# Designing a minibinder for a bacterial DUF1902 protein

Target, a bacterial DUF1902 domain-containing protein: MAKVLKKSNDISFTTNVLVTKEDGLFVAHCLELDIVAVGETFDDAQREIVSLICAQIDYAFTNDNLDNLFHPAPPEAWQKFYKCNEQVERKYKIRHSMKNRTNPEKIIPPWLITKTCEPPNTFFYA

Starting binder, 65 residues: MKLTPIQERAYRLFRKYPSVSFWRRGDVIHLERSRSGDLYAIVFDRDGKERYYYFDNYRDLRRFL

Computed backbone of the complex, before any changes:
């Protein structure tokens, strides 16, 4: 027997994140939105890009501005992402900024899934 | 007065990208440029409270960092 709701907790927004190391800092680049975050470690940059993505999604759904949400990164970044040998998938709850939520029919995806790639370590250890 | 390395990098990236996030002294900072060109920052403190700061130009924003 199949459930009608299709596992409602599986509704998610999925993005691809390319992380690079530049001058001792990590830069996380969300390829679908062409936005970036900076951190002192890989985990810091990942945390910051997730924060930014969640804010962009929340704003877009709250203000009915979805047409302006997606702005793909240049092809060069996508090419680096697709050459990635290892992608880490992580799942985050999207925090809704409004407490007076709209009815359930105006659905903000409750989950963000990131597929994060760091280029191979050709510049090895320091 | 002097920007830290992460602040300097975030500023340079913000000149190229419409949204940049970084962490500063326990706060999450979102730098934003609207499609109409408005410049602002959203500061999320440790309690998750948001404060918005608006700037007329990048020079004023840089001094905010």
């Amino acid at each position: 027997m199949a459930k009608v709701l299709k596992k409602s907790n599986d509704i998610s927004f999925t993005t691809n994140v390319l992380v690079t190391k530049e001058d001792g800092l990590f830069v996380a680049h969300c390829l679908e939105l062409d936005i970036v975050a900076v951190g002192e470690t890989f985990d810091d940059a990942q945390r910051e890009i997730v924060s930014l993505i969640c804010a962009q999604i929340d704003y877009a759904f709250t203000n009915d501005n979805l047409d302006n949400l997606f702005h793909p990164a240049p092809p060069e970044a996508w090419q680096k992402f697709y050459k990635c040998n290892e992608q880490v998938e992580r799942k985050y709850k999207i925090r809704h900024s409004m407490k007076n939520r709209t009815n359930p029919e105006k659905i903000i995806p409750p989950w963000l899934i990131t597929k994060t790639c760091e280029p191979p370590n050709t510049f090895f250890y320091a | 007065m002097k920007l830290t390395p992460i602040q300097e990098r975030a500023y340079r990236l913000f000149r190229k990208y419409p949204s940049v996030s970084f962490w500063r002294r326990g706060d999450v900072i979102h730098l934003e440029r609207s499609r109409s060109g408005d410049l602002y920052a959203i500061v999320f403190d440790r309690d998750g409270k948001e404060r918005y700061y608006y700037f007329d130009n990048y020079r004023d924003l840089r001094r905010f960092l």

The site centers on the target strand running from Asp34 to Val38, which pairs with the binder's first strand through backbone hydrogen bonds. On one side, the binder's first helix lies over target Leu25, Val27, Val36 and Val38, close to the acidic Glu22 and Asp23. On the other, the binder's strands meet a target helix bearing Glu48, Ser51, Leu52 and Gln56.

Every structure and effect described here comes from computational prediction, not measurement. Each mutant is built from and compared with the best design so far, the incumbent. Replacements are always in the binder.

Mutant 1. What do p.Ser19Phe and p.Glu32Gln do to affinity? Prediction: affinity decreases sharply. In the incumbent, Ser19 sits in the paired strand against target Ile35 and Leu52, and both it and Glu32 hydrogen bond to target Gln56. The mutant has no reliable docked structure. A phenyl ring may be too large for the serine's place, though either replacement could be responsible.

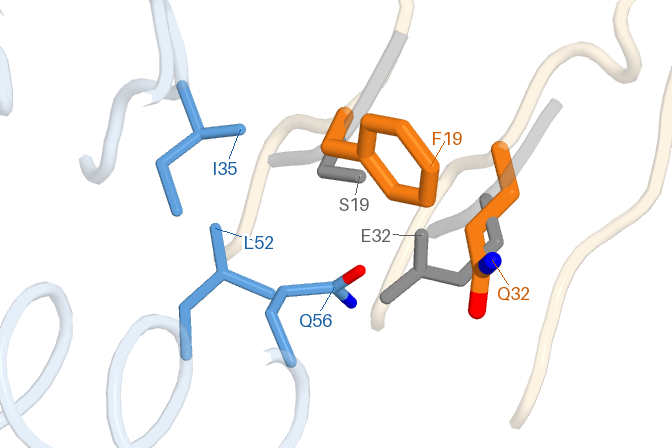
Replacements p.Ser19Phe and p.Glu32Gln near target Ile35, Leu52 and Gln56, with old side chains in gray, new ones in orange and target residues in blue. Here and below, any dashes link polar atoms that lie close in one sampled model; some don't hold up in repeat predictions, and the text doesn't count them.

Mutant 2. Should I prioritize p.Pro18Ala with p.Ser19Gln? Prediction: no, binding falls steeply. Pro18, in the loop before the paired strand, only grazes target Asp34. Glutamine at 19 can hydrogen bond as serine does, but it is much longer, and no convincing complex emerges. Crowding against target Ile35 and Leu52 is plausible, as is a cost from losing proline's rigidity.

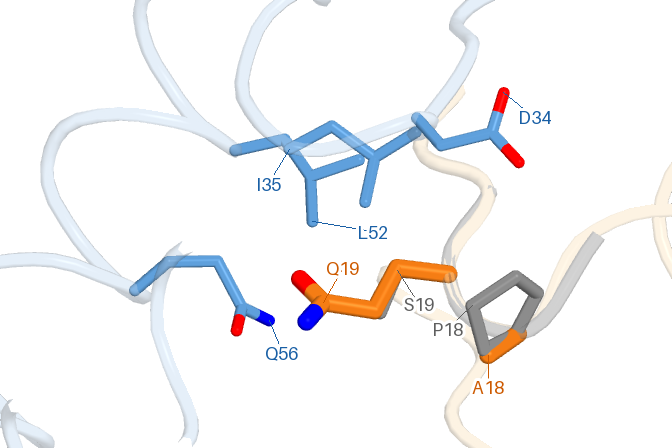
Replacements p.Ser19Gln and p.Pro18Ala, overlaid on the incumbent's pose, with target Asp34, Ile35, Leu52 and Gln56.

Mutant 3. Does p.Ser21His outperform the incumbent? Prediction: no, it underperforms by a wide margin. Ser21 makes backbone hydrogen bonds to target Val36 and Val38, while nestling against Ala37, Glu48 and Leu52 and hydrogen bonding to Glu48. With histidine, the binder finds no dependable placement. The ring probably cannot fit while the two strands remain paired.

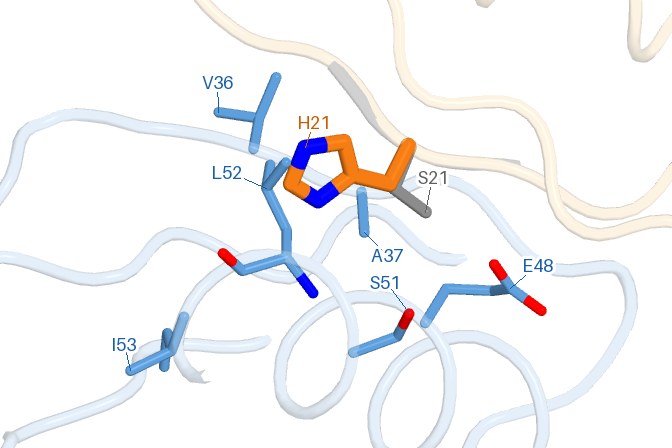
Replacement p.Ser21His, superimposed on the incumbent's pose, among target Val36, Ala37, Glu48 and Leu52.

Mutant 4. Does the binder hold on as well with p.Phe22Met? Prediction: no, it holds on far less well. Phe22, in the first strand, merely brushes target Val38 and Glu48, yet methionine leaves the docking uncertain. Such faint contacts do not explain the loss. The aromatic ring may help support the binder's own fold.

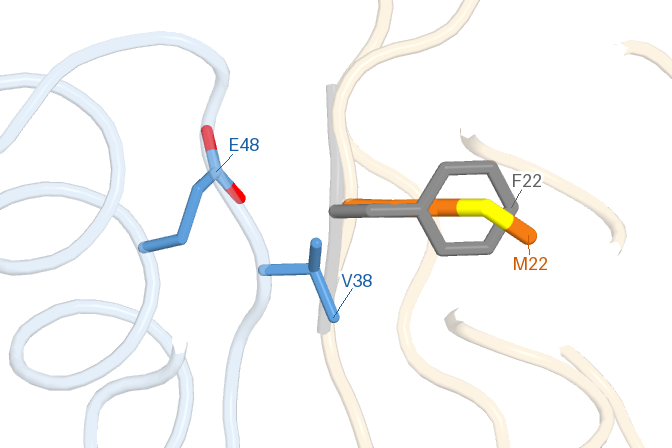
Replacement p.Phe22Met, laid onto the incumbent's pose, beside target Val38 and Glu48.

Mutant 5. How is binding affected by p.Ile6Leu and p.Arg35Ser? Prediction: negatively. In the first helix, Ile6 touches target Val38 and Gly39, whereas leucine keeps only Val38. Loop residue Arg35 hydrogen bonds to target Asn68, a contact the short serine loses. The binder also shifts, gaining polar links to target Glu22 and Asp23 but losing the Arg9 salt bridge to Glu22, along with packing of Arg9 on Val38 and Leu13 on Val27. The new links apparently do not make up the difference.

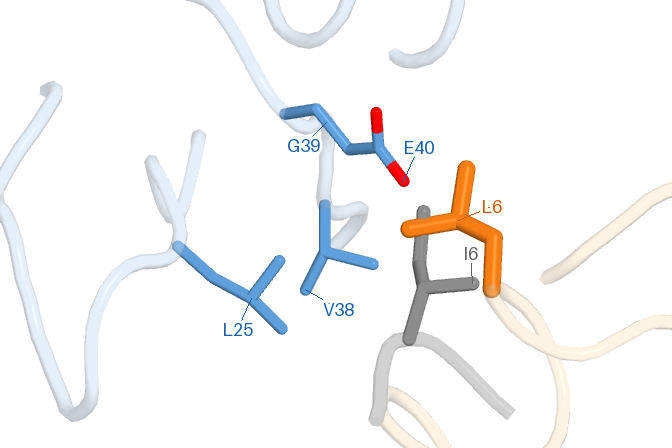
Replacement p.Ile6Leu near target Leu25, Val38, Gly39 and Glu40.

Mutant 6. What effect do p.His30Arg and p.Arg35His have on affinity? Prediction: a large decrease. His30, in the second strand, hydrogen bonds to target Ser51 and rests on Leu52, while Arg35 reaches Asn68. Exchanging the two residue types gives no trustworthy complex. Their different reach may matter, but the effects cannot be separated.

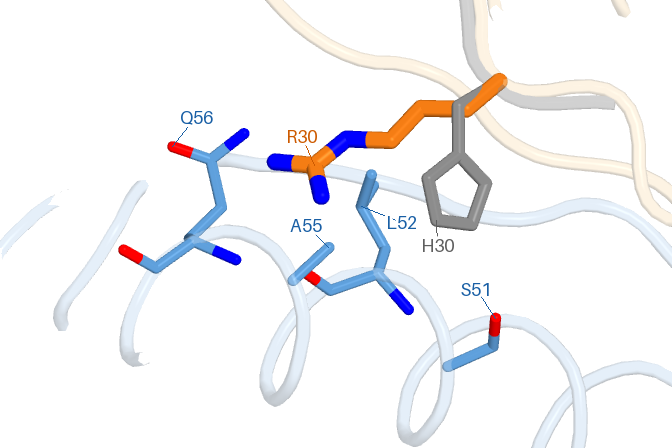
Replacement p.His30Arg, overlaid on the incumbent's pose, facing target Ser51, Leu52, Ala55 and Gln56.

Mutant 7. Is p.Ile6Tyr with p.Arg9Met worth prioritizing? Prediction: no, binding drops heavily. Arg9, in the first helix, forms salt bridges with target Glu22 and Asp23 and lies across Leu25 and Val38. Methionine offers a greasy chain without the charge, and tyrosine adds bulk where Ile6 meets Val38 and Gly39. Either could account for the lack of a credible docked structure.

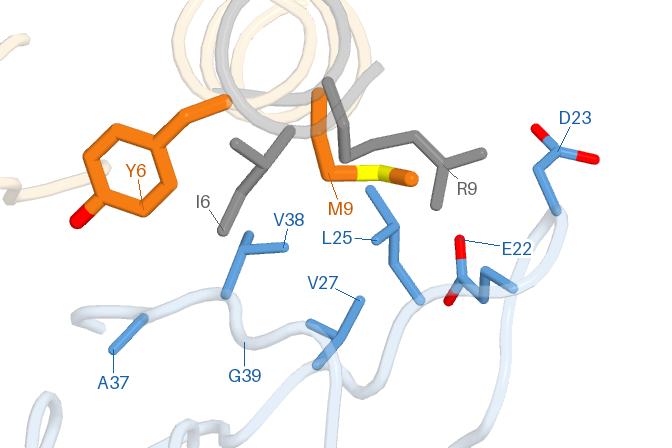
Replacements p.Arg9Met and p.Ile6Tyr near target Glu22, Asp23, Leu25, Val38 and Gly39.

Mutant 8. Does p.Ser19Ala bind better than the incumbent? Prediction: yes, it outperforms by a wide margin. Alanine keeps the packing on target Ile35 and Leu52 and the backbone pairing with Val36. The serine's hydrogen bond to target Gln56 disappears, as does that of Glu32. A small nonpolar group likely suits these hydrophobic neighbors better than a hydroxyl, which is costly to strip of water. This mutant becomes the incumbent.

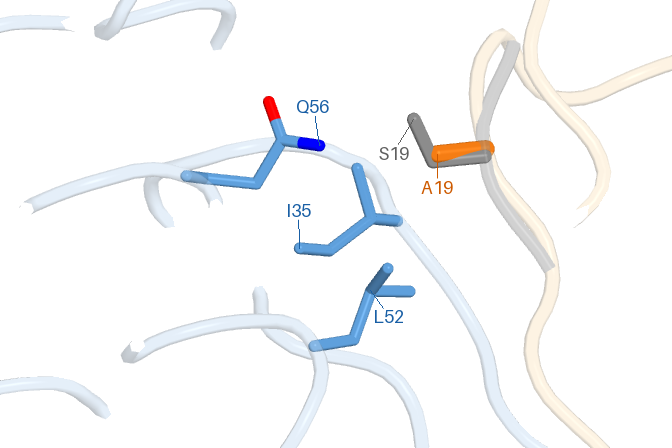
Replacement p.Ser19Ala beside target Ile35, Leu52 and Gln56.

Mutant 9. Is the target held as firmly after p.Ala19Glu and p.Phe22His? Prediction: no, the hold is much weaker. No clear binding arrangement emerges. Glutamate brings length and charge to the spot where Ala19 meets target Ile35 and Leu52, which would be consistent with the earlier bulky residues there. However, Phe22 has already proved sensitive despite its light contact, so histidine may contribute too.

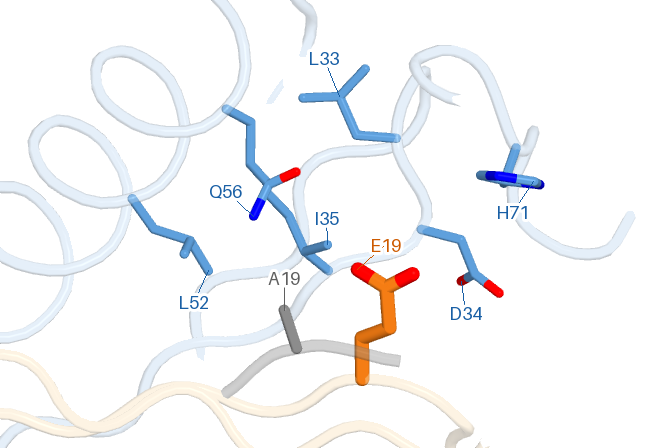
Replacement p.Ala19Glu with target Asp34, Ile35, Leu52 and Gln56.

Mutant 10. How does binding respond to p.Leu13Val? Prediction: very negatively. Leu13 extends from the first helix onto target Val27 and Val36, and with valine the model cannot place the binder reliably. Valine is also hydrophobic, but it branches next to the backbone, which suits helices poorly. That may disturb how this helix sits, although the contacts do not establish a cause.

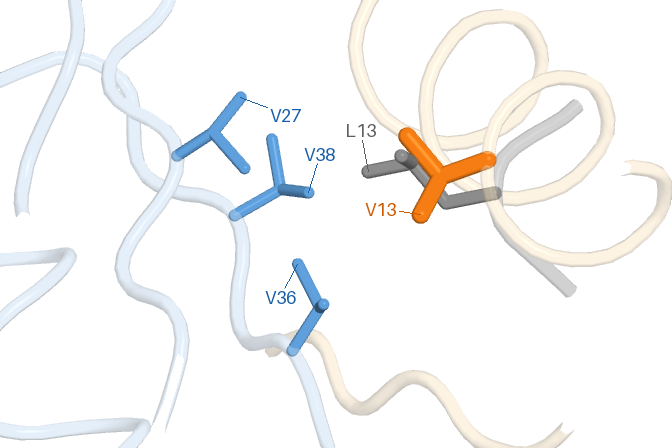
Replacement p.Leu13Val facing target Val27, Val36 and Val38.

Mutant 11. What happens to affinity with p.Ser21Ala and p.Leu61Val? Prediction: affinity increases. Ala21 gives up the hydrogen bond to target Glu48 but keeps its packing on Glu48 and Leu52 and its backbone pairing with Val36 and Val38. Binder Val28 now touches Glu48, and Glu32 regains its bond to Gln56. Position 61, in the second helix, makes no lasting target contact with either residue. The gain resembles that at position 19, but an indirect effect of Val61 remains possible. Both replacements pass into the new incumbent.

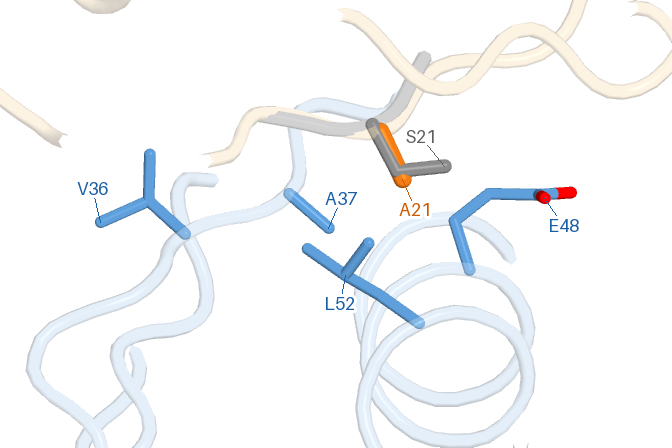
Replacement p.Ser21Ala among target Val36, Ala37, Glu48 and Leu52.

Mutant 12. Should p.Leu13Ser with p.Trp23Arg be a priority? Prediction: there is no particular reason, as binding is about unchanged. Serine loses most of leucine's contact with the target valines, just skimming Val36 and Val38. In the first strand, Arg23 trades tryptophan's packing on target Glu48 for a salt bridge, though it also approaches the like-charged Arg47. Ala21 adds contact with target Ala37. Gains may offset losses, but shortening residue 13 is evidently not always ruinous. The incumbent stays.

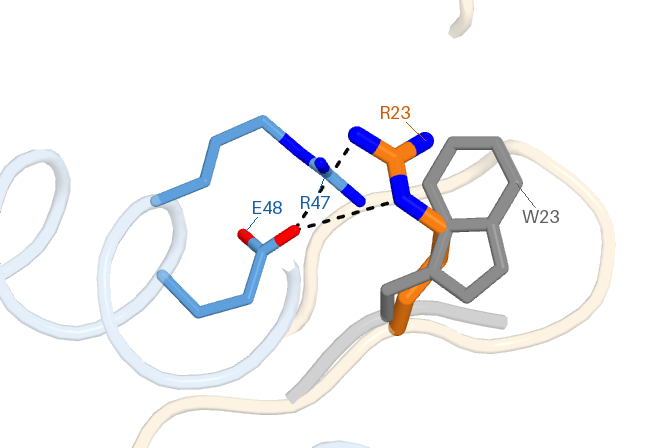
Replacement p.Trp23Arg next to target Arg47 and Glu48.

Mutant 13. Does p.Ile6Glu with p.Tyr17Phe beat the incumbent? Prediction: no, they perform alike. Ile6 now rests on target Leu25 and Glu40. Glutamate contacts Val38 instead and brings its negative charge near Glu40, with no evident net penalty. Phe17 preserves the loop tyrosine's packing on target His29, Asp34 and Val36. Neither replacement is kept.

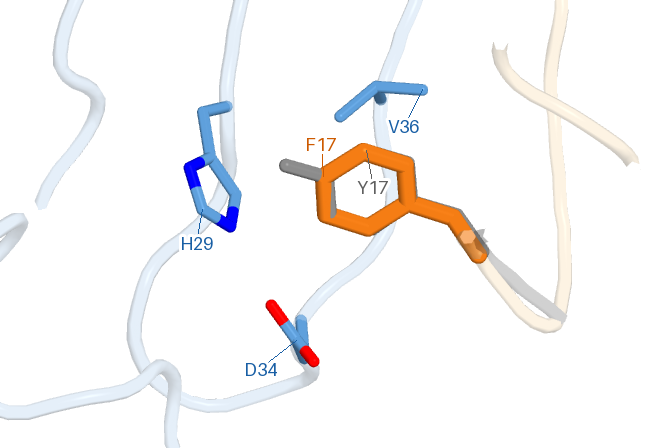
Replacement p.Tyr17Phe against target His29, Asp34 and Val36.

Mutant 14. Does the binder keep its grip with p.Ala21Lys and p.His30Tyr? Prediction: no, it holds on far less well. Lysine might seem a natural partner for target Glu48, but it must fit where alanine sits close against that residue and Leu52. Tyrosine enlarges the ring that meets target Ser51 and Leu52. No dependable complex results, and crowding at either position is a reasonable guess.

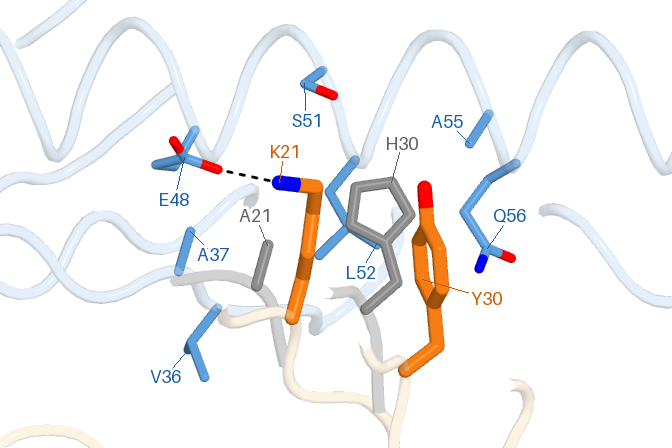
Replacements p.Ala21Lys and p.His30Tyr near target Ala37, Glu48, Ser51 and Leu52.

Mutant 15. How is binding affected by p.Leu13Gln and p.Ala19Gly? Prediction: strongly and negatively. Gln13 retains contact with target Val36 but loses Val27. Gly19 still pairs with the Val36 backbone, yet no longer packs on Ile35 and Leu52. Hydrophobic contact thus thins on both sides of the paired strands, and glycine may loosen the strand too. Each replacement's share is unknown.

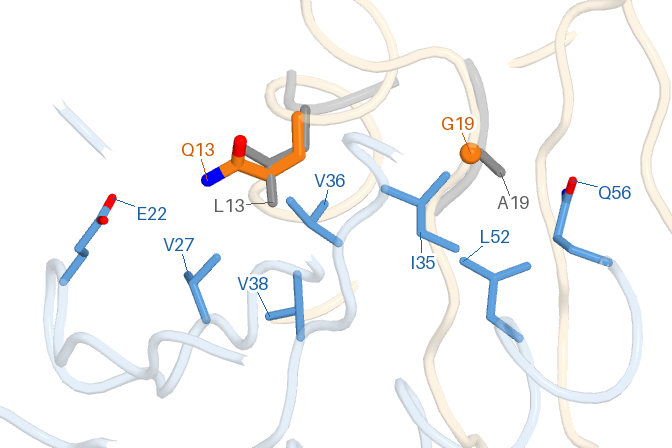
Replacements p.Ala19Gly and p.Leu13Gln with target Val27, Ile35, Val36 and Leu52.

Mutant 16. What do p.Leu13Phe and p.Ala21Pro do to affinity? Prediction: affinity decreases greatly. The binder has no well-defined position on the target. Proline lacks the backbone NH that strand pairing uses, so it probably disrupts the bonding of residue 21 to target Val36 and Val38. Phenylalanine's extra bulk over Val27 and Val36 may also play a part.

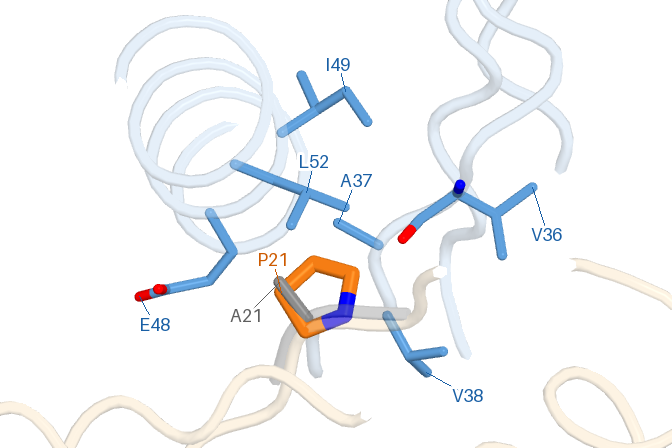
Replacement p.Ala21Pro, superimposed on the incumbent's pose, beside target Val36, Ala37, Val38 and Glu48.

Mutant 17. Should I prioritize p.Tyr17Phe on its own? Prediction: no particular reason, since binding is essentially unchanged. Both rings lie against target His29, Asp34 and Val36, so the hydroxyl seems dispensable. Together with mutant 13, this suggests that glutamate at position 6 is roughly neutral as well. The incumbent keeps Tyr17.

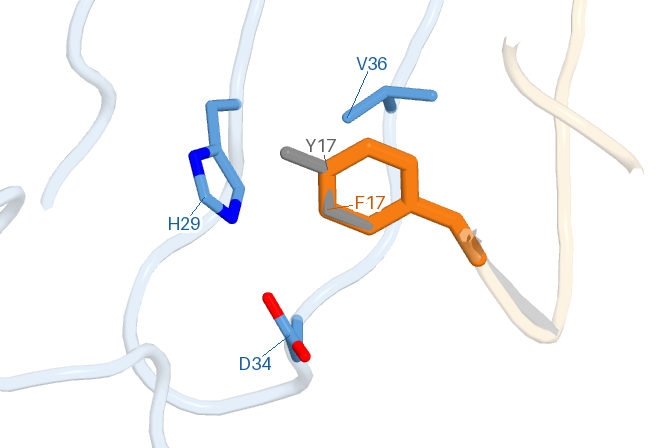
Replacement p.Tyr17Phe alone, with target His29, Asp34 and Val36.

Mutant 18. Does p.Arg9Tyr with p.Glu32Ala outperform the incumbent? Prediction: no, it underperforms. Tyr9 hydrogen bonds to target Glu22 and packs more broadly than arginine, adding Glu22 and Val27 to Leu25 and Val38, but the salt bridge to Asp23 is gone. Ala32 loses the hydrogen bond to target Gln56. The extra packing, including Ala21 on target Ala37, apparently fails to repay these polar losses.

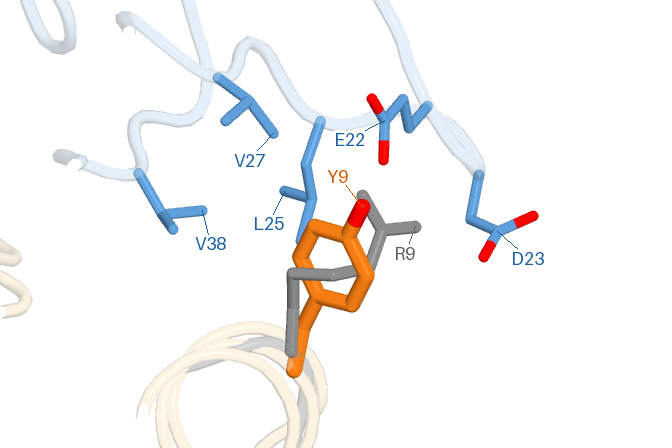
Replacement p.Arg9Tyr among target Glu22, Asp23, Leu25, Val27 and Val38.

Mutant 19. Does the binder hold on as well with p.Arg9His and p.Phe22Trp? Prediction: yes, about as well. His9 hydrogen bonds to target Glu22 and packs on Glu22, Leu25 and Val38. It lacks the salt bridge to Asp23, but binder Arg12 now supplies one, which may compensate. Trp22 stays aromatic and makes fuller contact with target Val38 than phenylalanine does. The incumbent stands.

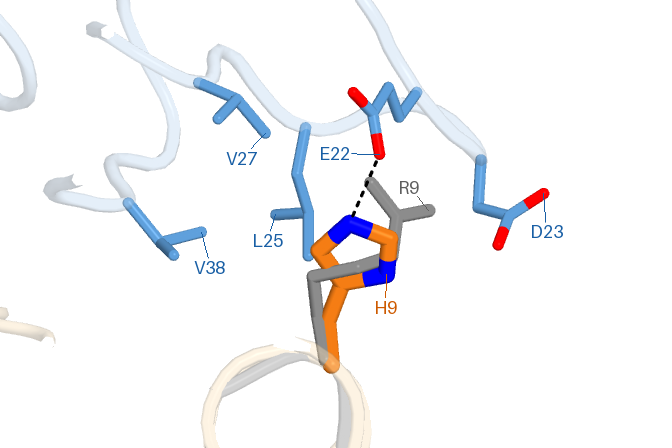
Replacement p.Arg9His near target Glu22, Asp23, Leu25, Val27 and Val38.

The best design overall is mutant 11, which carries p.Ser19Ala, p.Ser21Ala and p.Leu61Val. It is predicted to bind far better than the starting design, with a confidently modelled interface.

Final sequence: MKLTPIQERAYRLFRKYPAVAFWRRGDVIHLERSRSGDLYAIVFDRDGKERYYYFDNYRDVRRFL

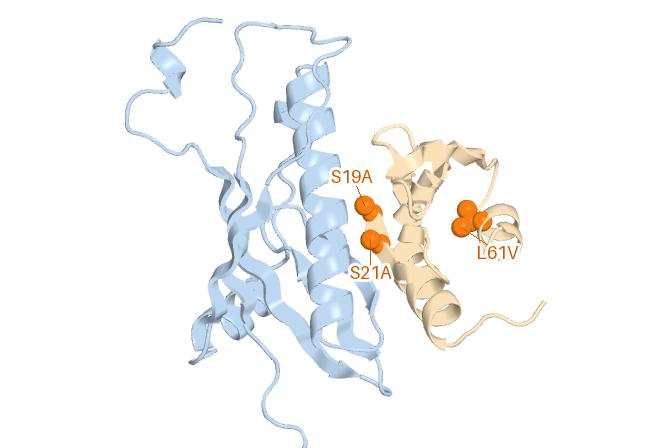
The final complex, with the target in pale blue, the binder in pale orange and side chains that differ from the start as orange spheres.

What does this target want from a binder? Above all, the predictions favor a strand that pairs with target Val36 and Val38 and presents small side chains at binder positions 19 and 21. Alanine at 19, against target Ile35 and Leu52, is the clearest gain, and alanine at 21 is favored in combination with Val61. Every mutant with a larger residue at either position fares much worse, as do those carrying Gly19 or Pro21, though most include a second replacement.

Around that strand, the predictions favor an aromatic ring at 17, phenylalanine or tryptophan at 22, and a positive charge within reach of target Asp23, from Arg9 or possibly Arg12. Leucine is the safest choice at 13, over target Val27 and Val36, where valine should be avoided and serine is tolerated alongside Arg23. Position 6 accepts isoleucine or glutamate. His30, Glu32 and Arg35 provide hydrogen bonds to target Ser51, Gln56 and Asn68 and are sensible to keep, although none is tested alone. Where the strands meet, a close nonpolar fit appears to count for more than an extra side-chain hydrogen bond.